# Nanobody mutants against an addiction module antidote protein

The starting design was a 121-residue nanobody directed at an addiction module antidote protein, and the modelling could not settle how it sat on that target. Every verdict on binding here came from a prediction of the interface, with structures and outcomes alike computed rather than measured.

Target sequence: MTNVKTSRFDVAEYLTDETLINAYLNEALSDGSPSDFIQALNDVARAKGMNELAEKTGIRRESLYKTLQSEKPRFDTMLKIIDGMGLQVTLTPKASHEPLAEA

Starting design: EVQLVESGGRLVRTGGSLRLSCAASGFSGYSPLMGWFRQAPGKEREVVAAITVNSGGPWHADFVKGRFTISRDNAKNTVYLQMNSLKPEDTAVYYCAAIEIIKNLGYSGYWGQGTQVTVSS

A model of the two together, with the target as the first chain:
């Protein structure tokens, strides 16, 4: 029992800042499962508003919901959603700590 | 239980410096992202800075760029916010925040209790 109080929050409530949104999504990509990343995108979409995202992406709202709830969404649709959020996908080589030197 | 313990908030003069610390413990999974939010009286809570465990690196809000620097000591699971060139508008309660990944539950966010920073003219 401690006097330190830690409160839980729904991340979507605070995903209004581009810096936090970017960090949130990138961590889901690098350390989460694919479904964790799709969940993170859904959280961002909820924070930004599904109607607004539909306008920016040109994707019907119903298709956005379907994609963000899908177990295996189409990659091209995912890229469009990310672009509509004002984000850019960049690939960076992973930090290797074994196989590269041995392969 | 997740615990976030902030420290370092105090009264400082304009132009002064301050270092905030947040020690984290009790995660069931791991915390890929930690950061600092602030809330000034009568204002909404806003993101100040965030840092990841992986190669994403530190992020700072534009209103603090060049003045604040977030860093992380992974060995101590502690996050720091170095605050330089402080202005009266930086006066706020600063909250340590962390996001935890729990398999099949997604992401959960946690706030600490906050530490008061007051910048006087």

Positions were numbered sequentially along each chain, without an antibody numbering scheme. Each mutant was made from the current lead, initially the starting design, and compared with it.

## The far end of CDR3, with CDR1 and CDR2

The first mutation was G to A at position 109 in CDR3, where the glycine had no assignable contacts. The binder bearing it was predicted to stick to the target about as well as the current lead. Its placement stayed uncertain, and the alanine was not kept.

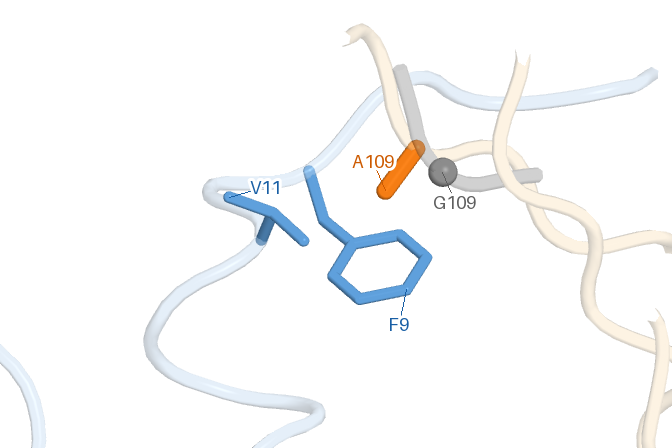
G to A at position 109, with the old side chain gray, the new one orange and target F9 and V11 blue. Throughout, dashed lines are the polar contacts of just the one model drawn; the discussion ignores those that don't recur across predictions.

The next mutant combined G to F at position 109 with Y to F at position 110, neither with known partners. Its predicted grip loosened. It had no reliable placement either, so contacts could not explain the drop.

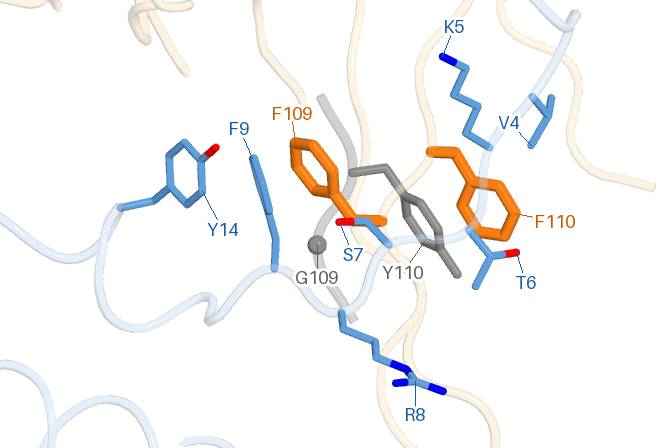
G to F at position 109 and Y to F at position 110, with target V4 through F9 and Y14.

N to T at position 54 in CDR2 was paired with G to I at position 109, again without known contacts. The binder was expected to bind less readily. Its position remained unresolved, leaving the cause open, and the starting design stayed the lead.

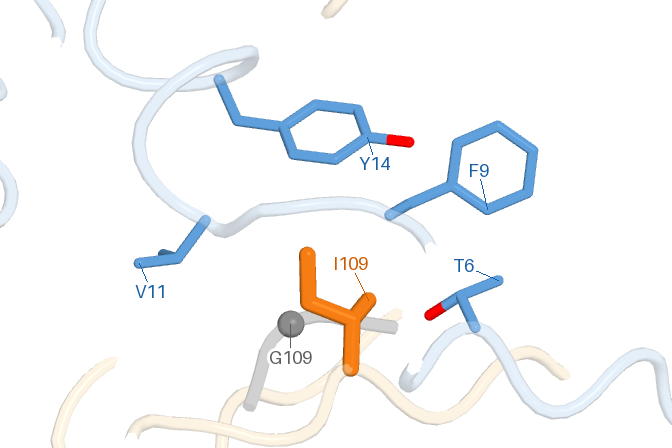
G to I at position 109, with target T6, F9, V11 and Y14.

Y to R at position 30 in CDR1 and G to D at position 57 in CDR2 changed other residues of unknown contact. With both introduced, the modelled complex was tighter, and this mutant became the current lead. It had a well-defined placement, with binder R30 lying against target D31 and forming salt bridges to target D31 and D36. Binder D57 only grazed target A23. A positive charge plausibly suited that acidic patch, although neither mutation was tested alone.

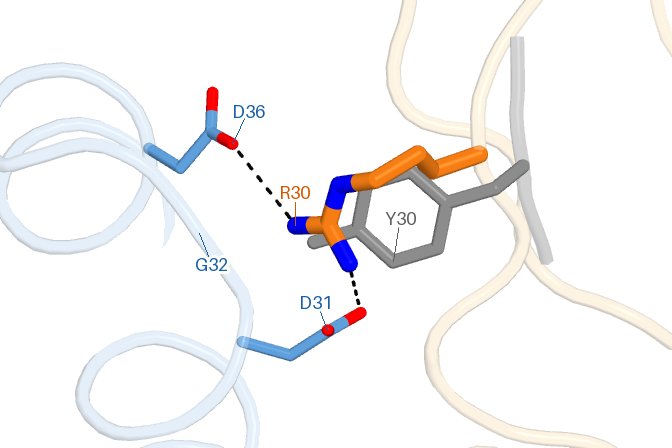
Y to R at position 30, with the old binder laid onto the new pose beside target D31, G32 and D36.

R to K at position 30 replaced that salt-bridging arginine, alongside G to A at position 109, whose backbone hydrogen-bonded to the backbone of target F9. This binder was predicted to stick worse than the current lead. Its A109 kept the backbone bond and touched target F9 and V11, but its K30 made only a hydrogen bond to the backbone of target D31. Since the alanine alone had been neutral earlier, the lost salt bridges were the likelier cause.

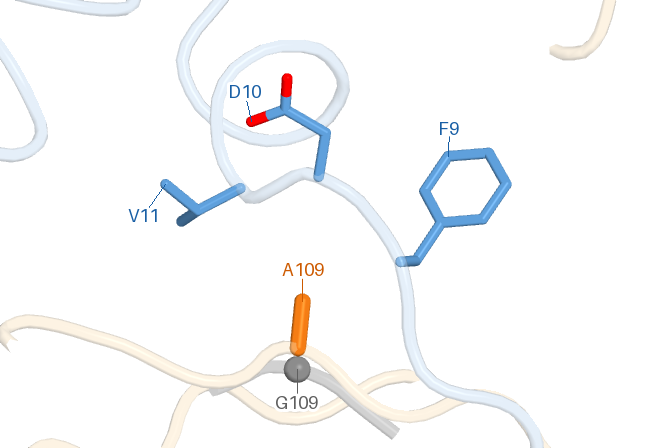
G to A at position 109, with target F9, D10 and V11.

I to M at position 99 came with G to L at position 109. The isoleucine had rested on target V11 and Y24, and the glycine had paired with target F9. The computed grip loosened sharply, and the binder could no longer be placed reliably. Either longer side chain may have crowded the interface.

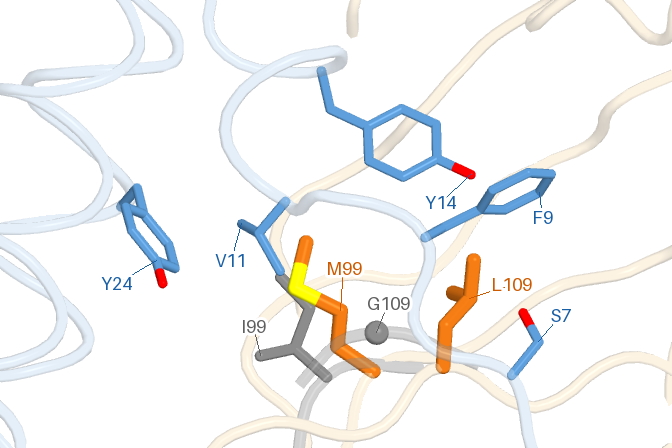
G to L at position 109 and I to M at position 99, with target S7, F9, V11, Y14 and Y24.

## CDR2 and the target surface from D17 to E27

T to H at position 52 replaced a threonine nestled against target A23 and E27. The binder was predicted to bind less readily. Its H52 touched and hydrogen-bonded to target E27 but no longer met target A23. Hydrogen bonds from binder S55 to target E27 and from binder Y107 to the backbone of target D36 disappeared. The larger ring probably disturbed the fit more than new packing by binder P32 and I99 could offset.

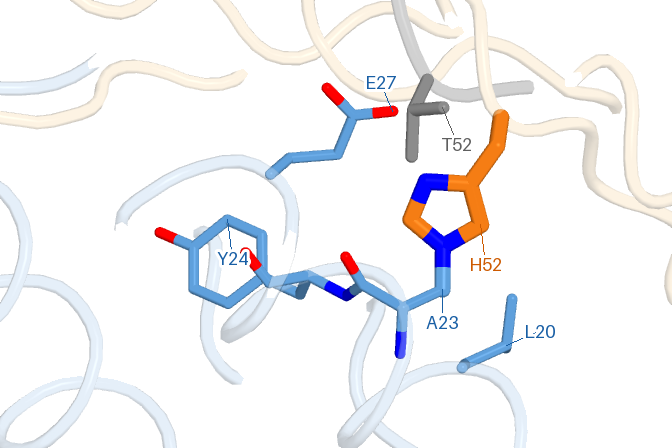
T to H at position 52, with target L20, A23, Y24 and E27.

W to L at position 59 was combined with I to L at position 101. The tryptophan had covered target D17, T19 and L20 and hydrogen-bonded to that aspartate, while the isoleucine had touched target D36. With these mutations, the predicted complex was weaker. Binder L101 still reached target D36, but binder L59 lost target D17. Leucine lacks the broad ring and NH donor of tryptophan, which may explain the result, though the pair was not separated.

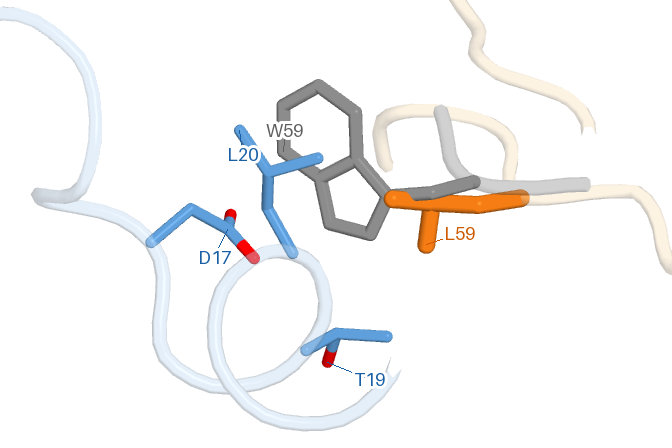
W to L at position 59, with target D17, T19 and L20.

## CDR3 and CDR1 along the target's strand and helices

I to L at position 102, which had no consistent partner, accompanied G to L at position 109, the backbone partner of target F9. The binder bearing both was expected to stick worse than the current lead. Its L109 leaned on target F9 and Y14 but gave up the backbone bond, and its L102 found no lasting contact. The binder's N-terminus also lost contacts with target V4 and T6, suggesting that bulk at position 109 displaced this stretch of the target.

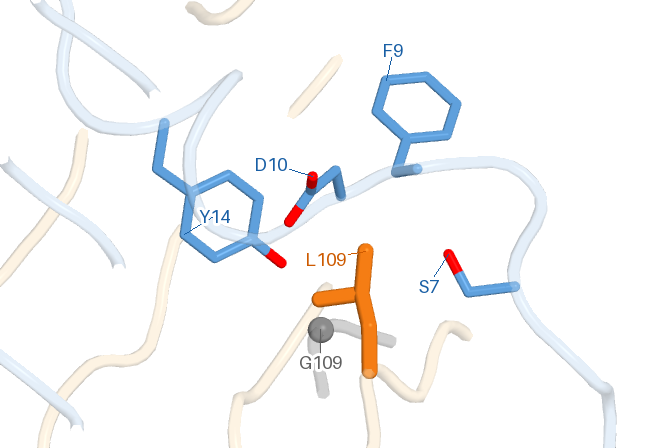
G to L at position 109, with target S7, F9, D10 and Y14.

Y to S at position 107 removed a ring that had lain against target Y24, Q39, A40 and D43, along with a hydrogen bond to the backbone of target D36. The predicted grip tightened greatly, and the mutant became the current lead. Binder S107 hydrogen-bonded to target Q39 and D43. In CDR1, R30 gained bonds to the backbone of target E27 and A28, and binder P32 met target Y24. A small polar residue apparently matched this helix face and let the neighbouring loop settle.

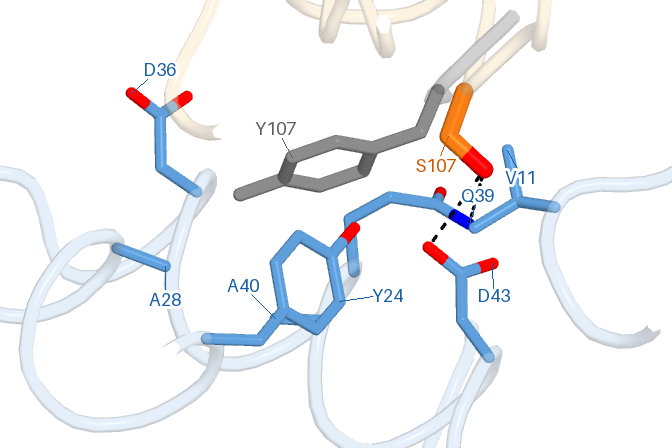
Y to S at position 107, with target Y24, D36, Q39, A40 and D43.

R to T at position 30 was made with S to R at position 107. The old arginine had salt-bridged to target D36 and hydrogen-bonded to target E27, A28 and S30, while the serine had bonded to target Q39 and D43. The binder was predicted to bind far less readily. Its T30 merely brushed target D31. Its R107 formed a salt bridge with target D43 and hydrogen bonds to target Y24 and Q39, but sat near the positive target R46. Lost CDR1 bonds, added bulk and charge repulsion could all have contributed.

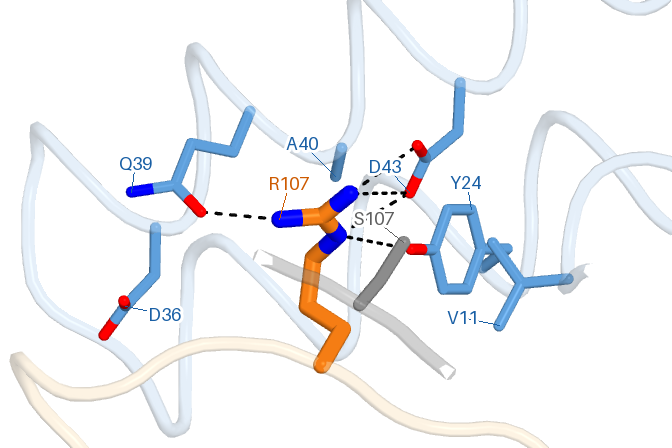
S to R at position 107, with target Y24, Q39, A40 and D43.

Y to S at position 110 took away a ring resting on target R8. When it was introduced, the modelled complex was essentially no different in strength, and the lead stayed unchanged. The serine only skimmed target S7 and F9. Binder W111 picked up target Y14 as other contacts to that residue lapsed, so the ring at position 110 seemed dispensable.

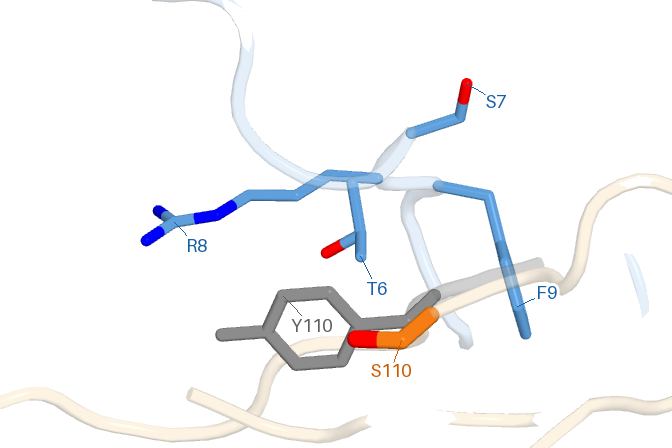
Y to S at position 110, with target T6, S7, R8 and F9.

L to N at position 33 altered a CDR1 residue seated among target Y14, L20 and Y24. This binder was predicted to stick far worse than the current lead. The asparagine scarcely reached target Y24 and E27, while binder R30 lost its bonds to the target backbone and binder P32 left target Y24. A polar amide was probably a poor match for this hydrophobic patch, unsettling the rest of the loop.

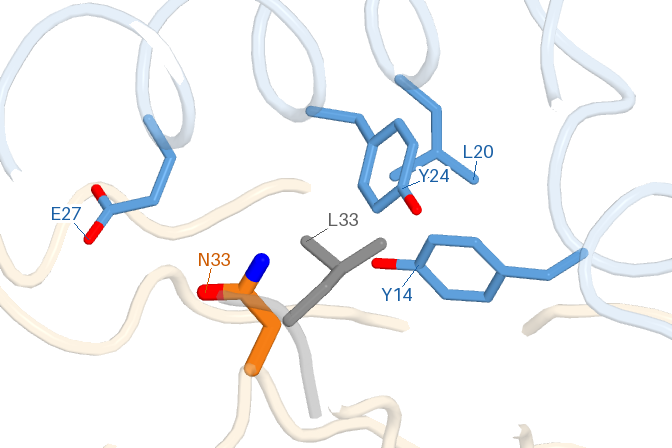
L to N at position 33, with target Y14, L20, Y24 and E27.

R to H at position 30 came with I to V at position 99. The arginine had engaged target E27, A28, S30 and D36, and the isoleucine target V11 and Y24. The computed grip tightened, and both mutations passed into the current lead. Binder H30 lay against target G32 and D36 without a salt bridge, binder V99 kept the isoleucine's partners, and the backbone of binder V53 gained a bond to target E27. Several contacts with target Y14 were lost, though binder W111 gained it as a partner. The smaller side chains may have eased the fit, but neither could be credited alone.

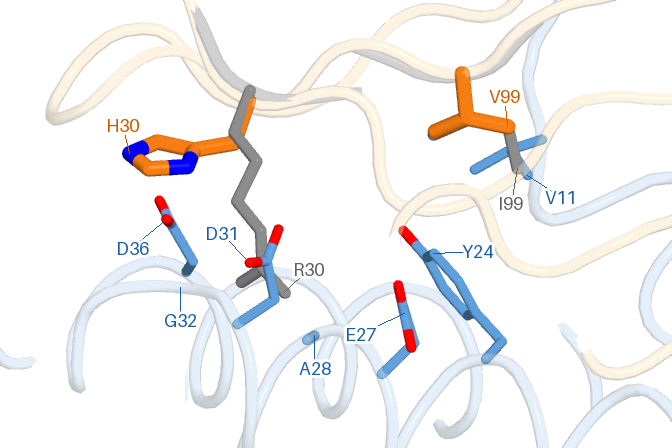
R to H at position 30 and I to V at position 99, with target V11, Y24, E27, G32 and D36.

S to N at position 55 and S to L at position 107 replaced serines hydrogen-bonded to target E27 and D43, respectively. With both introduced, the predicted complex was much weaker. Binder N55 still bonded to target E27, whereas binder L107 pressed on target V11, Y24 and D43 without a hydrogen bond. Binder H30, P32 and L33 each lost packing. This fitted the idea that bulk at position 107 dislodged CDR1, although the asparagine may have shared the blame.

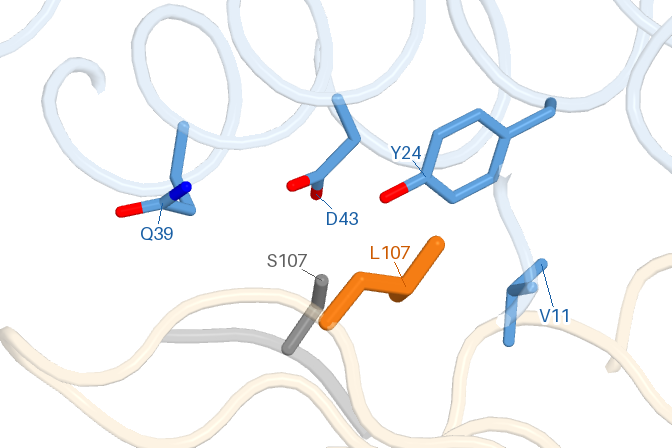
S to L at position 107, with target V11, Y24, Q39 and D43.

H to R at position 30 was joined by S to I at position 108. The histidine had touched target G32 and D36, while the serine had hardly met target R8 and F9. The binder was expected to bind about as before, and neither mutation was kept. Its R30 formed salt bridges with target E27 and D36, and its I108 rested on target R8. Arginine and histidine thus appeared comparably suited to this site, unless the isoleucine masked a difference.

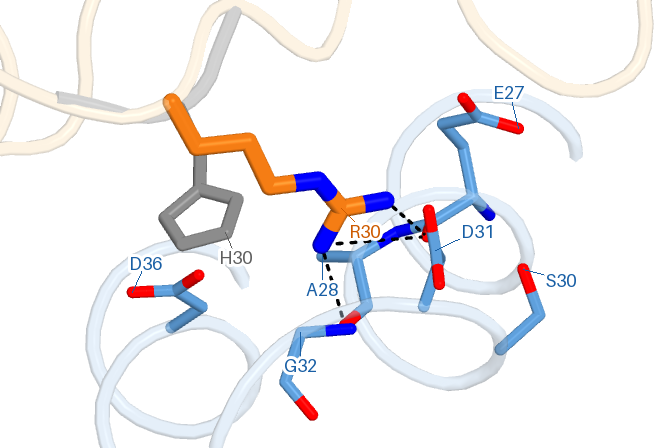
H to R at position 30, with target E27, D31, G32 and D36.

## The interface as a whole

The best design carried Y to H at position 30, G to D at position 57, I to V at position 99 and Y to S at position 107. It had a confidently modelled interface and was predicted to bind far better than the start.

Final design: EVQLVESGGRLVRTGGSLRLSCAASGFSGHSPLMGWFRQAPGKEREVVAAITVNSGDPWHADFVKGRFTISRDNAKNTVYLQMNSLKPEDTAVYYCAAVEIIKNLGSSGYWGQGTQVTVSS

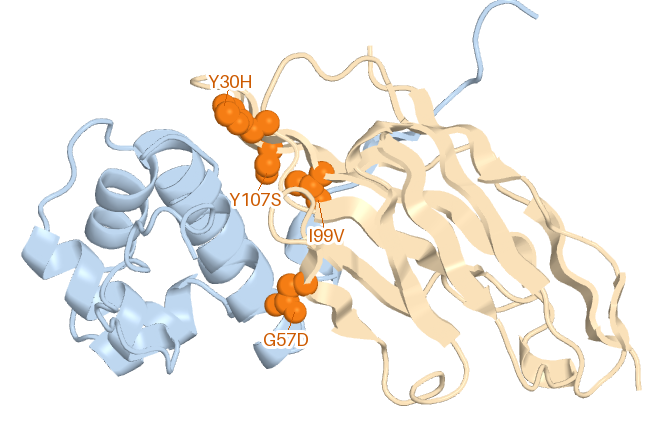
The whole final complex, with the target pale blue, the binder pale orange and side chains that differ from the start as orange spheres.

The predictions most clearly favored a small polar side chain at binder position 107, facing target Q39 and D43, and a hydrophobic leucine at position 33, against target L20 and Y24. They also favored histidine or arginine at position 30 beside target D36, and valine or isoleucine at position 99 over target V11 and Y24. In CDR2, the preferred designs kept a compact T52, hydrogen bonds from positions 53 to 55 to target E27, and a tryptophan at position 59 across target D17, T19 and L20. Binder G109 and W111 paired through their backbones with target F9 and S7, while position 110 tolerated serine.

Single mutations argued against asparagine at binder position 33, histidine at 52 and tyrosine at 107. Paired mutations argued, less directly, against arginine or leucine at 107, anything bulkier than alanine at 109, lysine or threonine at 30, methionine at 99 and leucine at 59.